A phenylalanine, flanked by leucines and an isoleucine on a short helix, marks this site on a bacterial SCP2 domain-containing protein. A neighboring helix adds a proline, a leucine and a glutamine, and a loop supplies an arginine.

Target: MTPDVIDTLITELGKSFKKGVFSAQATFYFQMGSHGATATVDGESSAFERGKTVESPDCTCQTSEEMFRKIWFEGYRPGLLDFIGGKIKTNNPLMLQQFLQAFGK

Starting minibinder, 79 residues: SRKLKLLEKLIKGGLSEILARFFAKKFEEYEEEEVPLEEIIKELEEYAEEAKKEGNKEKYRKFKIVYEGMKAVVEEEEQ

The two are predicted to dock like this:
Amino acid sequence: MTPDVIDTLITELGKSFKKGVFSAQATFYFQMGSHGATATVDGESSAFERGKTVESPDCTCQTSEEMFRKIWFEGYRPGLLDFIGGKIKTNNPLMLQQFLQAFGK
Amino acid sequence: SRKLKLLEKLIKGGLSEILARFFAKKFEEYEEEEVPLEEIIKELEEYAEEAKKEGNKEKYRKFKIVYEGMKAVVEEEEQ
Repeated sequence: MTPDVIDTLITELGKSFKKGVFSAQATFYFQMGSHGATATVDGESSAFERGKTVESPDCTCQTSEEMFRKIWFEGYRPGLLDFIGGKIKTNNPLMLQQFLQAFGK
Repeated sequence: SRKLKLLEKLIKGGLSEILARFFAKKFEEYEEEEVPLEEIIKELEEYAEEAKKEGNKEKYRKFKIVYEGMKAVVEEEEQ
């Protein structure tokens, strides 16, 4: 059985976190198809929780599970078409890019 | 720089500062990686036309602002 995307995220991405990319606490909500995860990061640490655990996250991101896996586990770098075309929906693409940077992506 | 020229054109065209800064940064990355900018602009134009045919006003607006801005910046440098 392949672990679901949230289990993989919690297990694998915490190992990659780069300190100092964020200077202050930031909260993220990722909706990947029917799955959701909340990330809380600052300059020293990251934490992931299944589901939406923050009422007003600083950044929201909605993608398919397939797109999320491509970006985070398969090295896909999203382009302008993905954002303008709606494959990646976010209220703050700059924060999302910073999040990717903090995890080596 | 072309990044700053594009940023100005995107804001003037009606994009939010956040989107404009993000798209200008992506443009700079394409330049640094030597991505064929003319192909990117062509794809943006094609997708804008598709959005127009679909009646998706917001998607059309974003594509149009971006490809017009990139085209203008590229053409200014070729003179």

All structures and binding outcomes here are computed predictions, not measurements. The binder lays helix 2 across the target's L80, F83, P93 and Q97, while helices 3 and 4 cover its L81, I84 and G85. Every mutation is made in the binder, and each candidate is compared with the incumbent, the best design so far.

Quick pass on K26Y: it seems to hurt predicted binding. The helix 2 lysine hydrogen-bonds to the backbone of target P78 and rests against target L80. The candidate has no reliable placement, so a ring too bulky for the spot is only a guess.

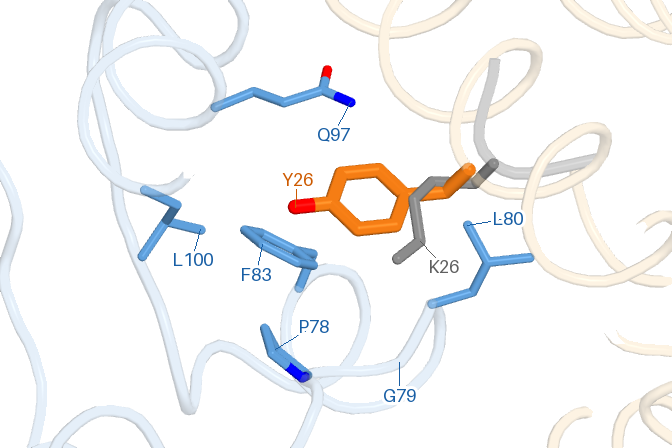
K26Y near target P78, L80 and F83, with the old side chain gray, the new one orange and target residues blue. Only one of the repeated predictions is pictured each time, with dashes for its possible hydrogen bonds; the text counts only contacts that most of the models share.

Per the model, binding after R21A moves downward. This helix 2 arginine leans on target L94, which alanine may be too short to reach, though the candidate's position is too uncertain to tell.

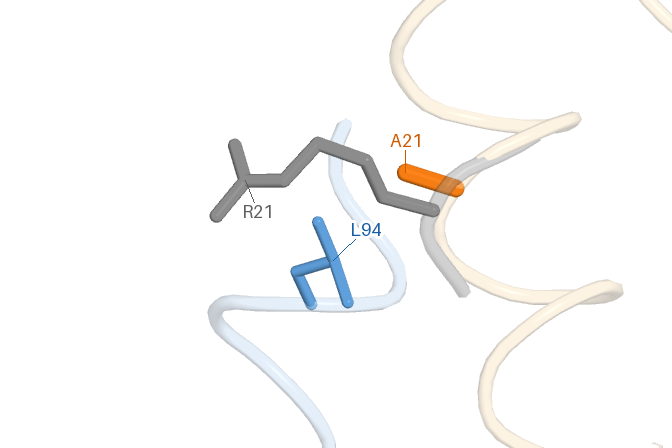
R21A beside target L94.

Predicted affinity after F63L: reduced. From helix 4, the phenylalanine spans target L81, I84 and G85. The candidate cannot be placed with confidence, but a smaller leucine plausibly covers that patch less well.

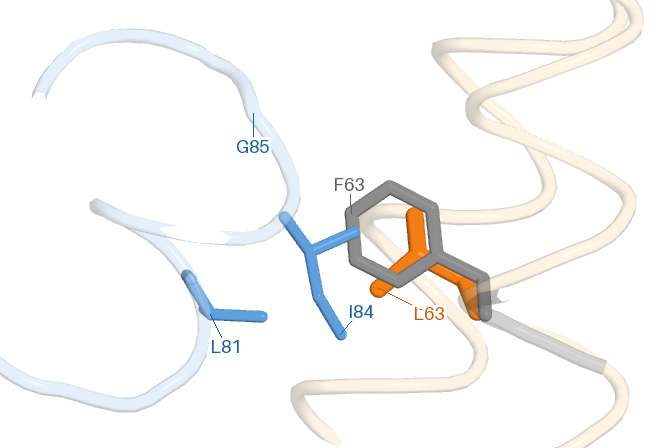
F63L with target L81, I84 and G85.

Were the binder to take on K26I, the expected result would be better binding. Isoleucine gives up the hydrogen bond to target P78, keeps target L80 and reaches target F83, while binder R21 leaves target L94. Given the tyrosine result, this position seems to suit a compact hydrophobic group. K26I enters the incumbent.

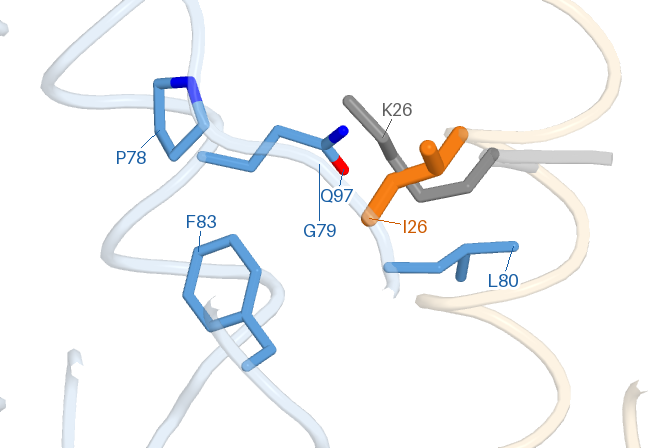
K26I among target P78, L80 and F83.

A first look at F23Y suggests it helps predicted binding. Both rings lie against target L80 and I84 from helix 2, and the added hydroxyl finds no target partner, so the contacts leave the gain unexplained. F23Y is carried forward.

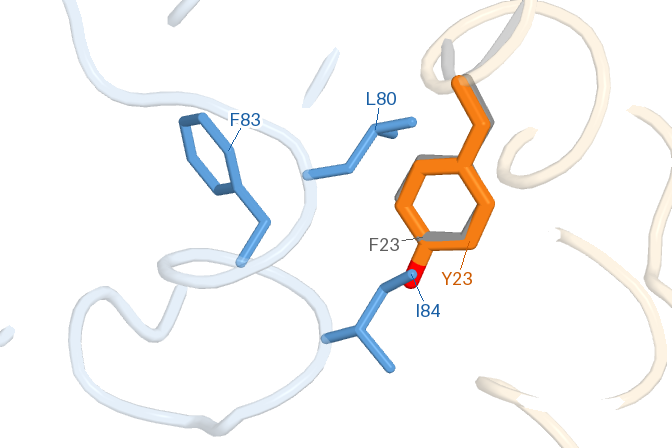
F23Y facing target L80, F83 and I84.

With K25R, modelled binding moves neither up nor down. One long, positive side chain replaces another on helix 2, and each touches target Q97. The incumbent stands.

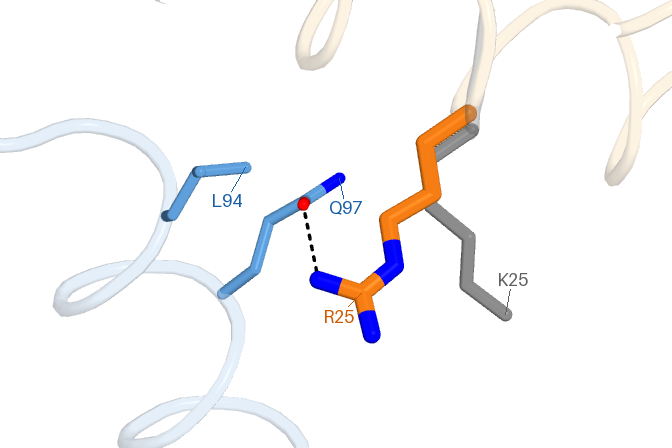
K25R near target L94 and Q97.

Predicted affinity after F22W: sharply reduced. The phenylalanine sits at the heart of helix 2, against target F83, P93 and Q97. No dependable arrangement emerges with tryptophan, whose larger ring probably overfills the space.

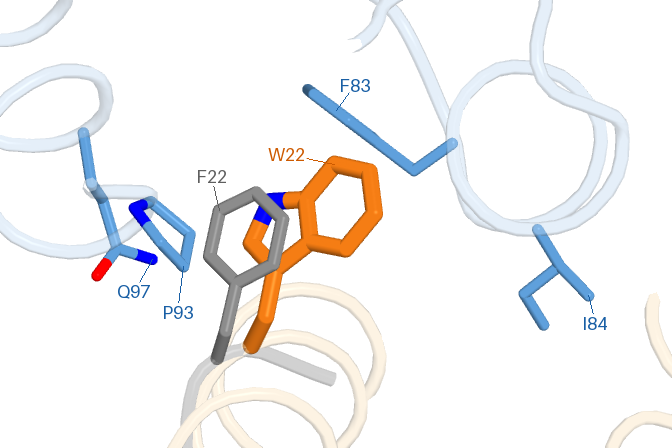
F22W laid onto the earlier design's pose, with target F83, P93 and Q97.

Were the binder to adopt K25E, predicted binding would stay about the same. Glutamate only grazes target Q97, and binder I26 picks up target G79. Even reversed, the charge at position 25 appears to matter little. The lysine stays.

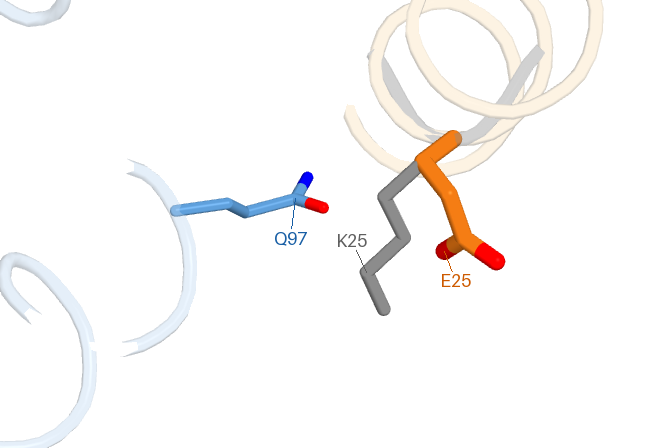
K25E beside target Q97.

Quick pass on L44I: it seems to hurt predicted binding badly. The helix 3 leucine meets target L80 and L81 in the incumbent, and the candidate has no trustworthy placement. Isoleucine is equally hydrophobic but branches nearer the backbone, which may spoil the fit or the helix.

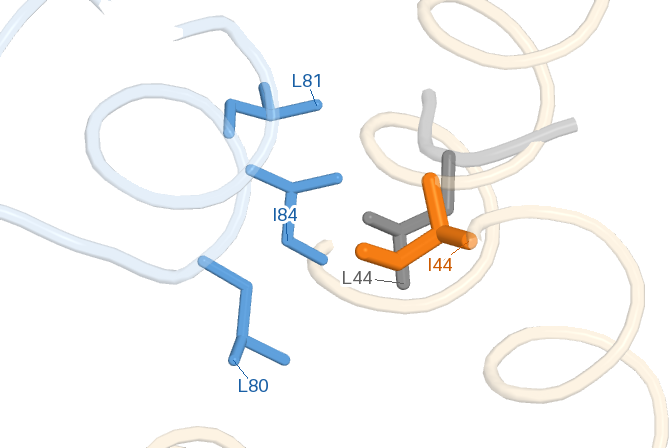
L44I laid onto the earlier design's pose, with target L80, L81 and I84.

Per the model, binding after L19W moves upward. By now this helix 2 leucine has no consistent target contact, whereas tryptophan reaches target F83, T90 and P93. Binder R21 regains target L94. In exchange, binder I26 loses target F83, binder L44 loses target L80, and binder K59 drops its hydrogen bond to target G85. The newly covered surface presumably outweighs these losses, and L19W joins the incumbent.

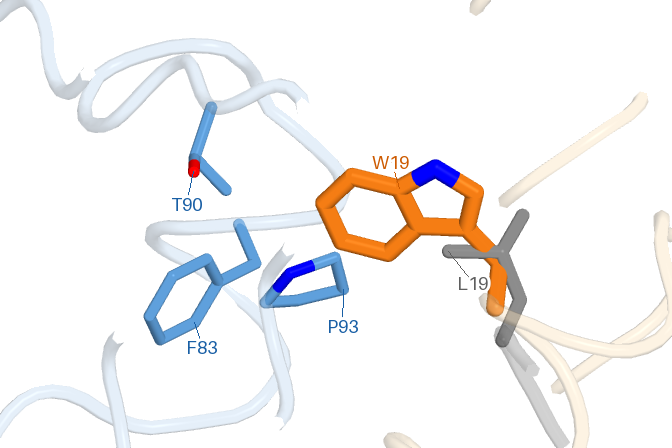
L19W with target F83, T90 and P93.

Computed affinity after W19Y: essentially unchanged. Tyrosine stays on target P93, loses target F83 and hydrogen-bonds to the backbone of target T90. That bond may make up for the smaller ring. Tryptophan is retained.

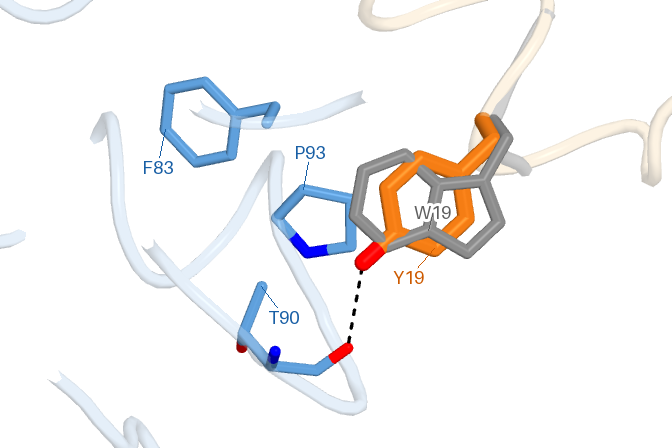
W19Y with target F83, T90 and P93.

Were the binder to take on L44K, the model would expect a large loss of binding. The leucine currently touches target L81, and the candidate's placement is unresolved. A charge is likely unwelcome here, but since isoleucine also fares poorly, leucine's shape probably matters too.

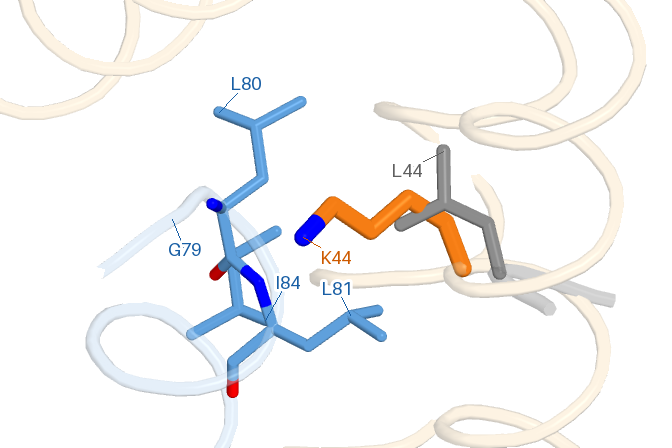
L44K laid onto the earlier design's pose, with target L80, L81 and I84.

Quick pass on K25S and E29R together: the pair seems to help predicted binding. Serine hydrogen-bonds to target Q97, which lysine merely touched. Further along helix 2, binder E29 had a salt bridge to target R77 and its own hydrogen bond to Q97. Arginine instead lies against R77, despite the like charges, and hydrogen-bonds to the backbone of target P78.

Elsewhere, binder I18 gains target L94, binder I26 gains target G79 and F83, and binder F63 loses target L81. Helix 2 may be seating more closely, but neither mutation is tested alone, so neither can claim the gain. Both are carried forward.

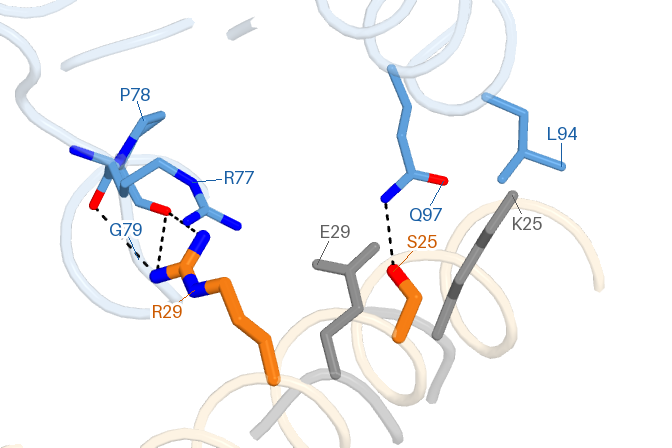
K25S and E29R with target R77, P78 and Q97.

After Y30M, modelled binding moves downward. Methionine on helix 2 still touches target L80 but cannot replace tyrosine's hydrogen bond to its backbone. Binder K59 also loses its bond to target G85, regained since L19W. Binder I40 now reaches target L81, and binder L44 and K62 reach target I84, but apparently these do not offset the missing bonds. Tyrosine stays.

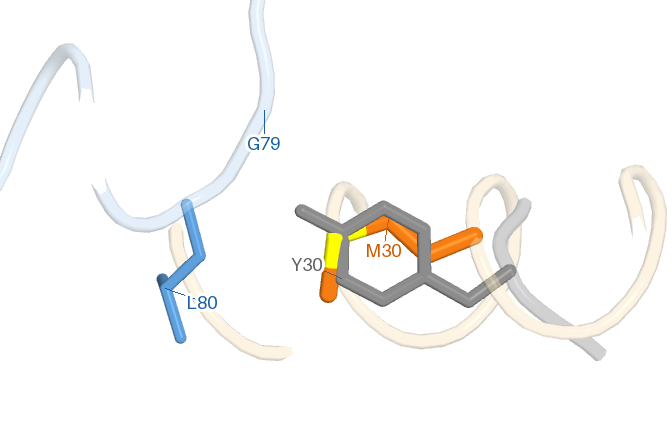
Y30M beside target G79 and L80.

Predicted affinity after I11L: about the same. Neither side chain on helix 1 keeps in contact with the target, so the interface has little to register. The incumbent holds.

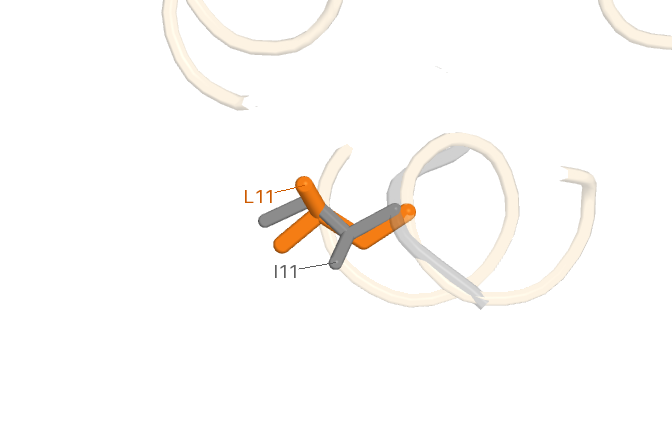
I11L, with no target residue close enough to draw.

Were the binder to adopt L37M, no real change in binding would be expected. At this helix 3 position, leucine and methionine alike lack a lasting target contact. The mutation is not kept.

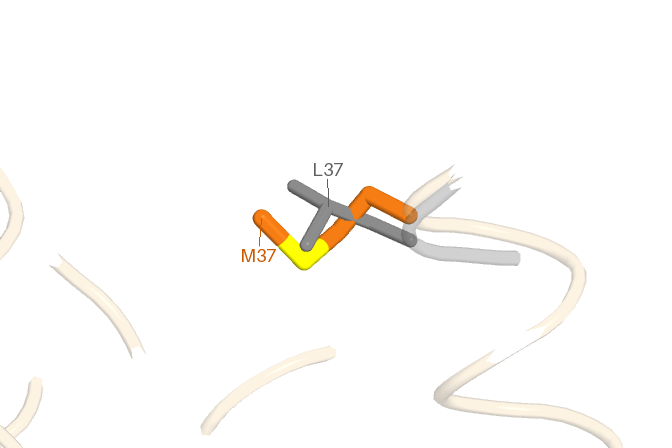
L37M, with no target residue within drawing range.

The best design overall carries L19W, F23Y, K25S, K26I and E29R. It is predicted to bind far better than the start, with a confidently modelled interface.

Final sequence: SRKLKLLEKLIKGGLSEIWARFYASIFERYEEEEVPLEEIIKELEEYAEEAKKEGNKEKYRKFKIVYEGMKAVVEEEEQ

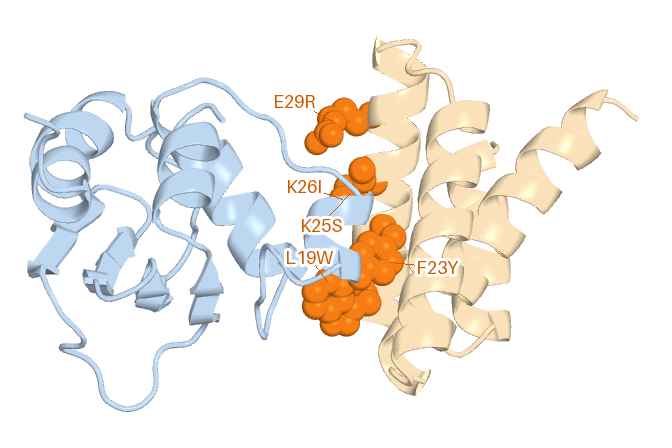
The whole final complex, target pale blue and binder pale orange, with side chains that differ from the start as orange spheres.

For this target, the predictions favor a closely fitted hydrophobic center on binder helix 2. That means phenylalanine at 22 against target F83 and P93, tryptophan or tyrosine at 19 toward target T90, tyrosine at 23 over target L80 and I84, and isoleucine at 26. From the other helices, they favor leucine at 44 by target L80 and L81, and phenylalanine at 63 over target I84 and G85.

Around that center, the model prefers tyrosine at 30, bonded to the target's L80 backbone, and, as a pair, serine at 25 and arginine at 29, bonded to target Q97 and the P78 backbone. Binder E33 keeps a salt bridge to target R77, though its value is untested. The predictions argue against tryptophan at 22, tyrosine at 26, alanine at 21, leucine at 63, methionine at 30, and isoleucine or lysine at 44.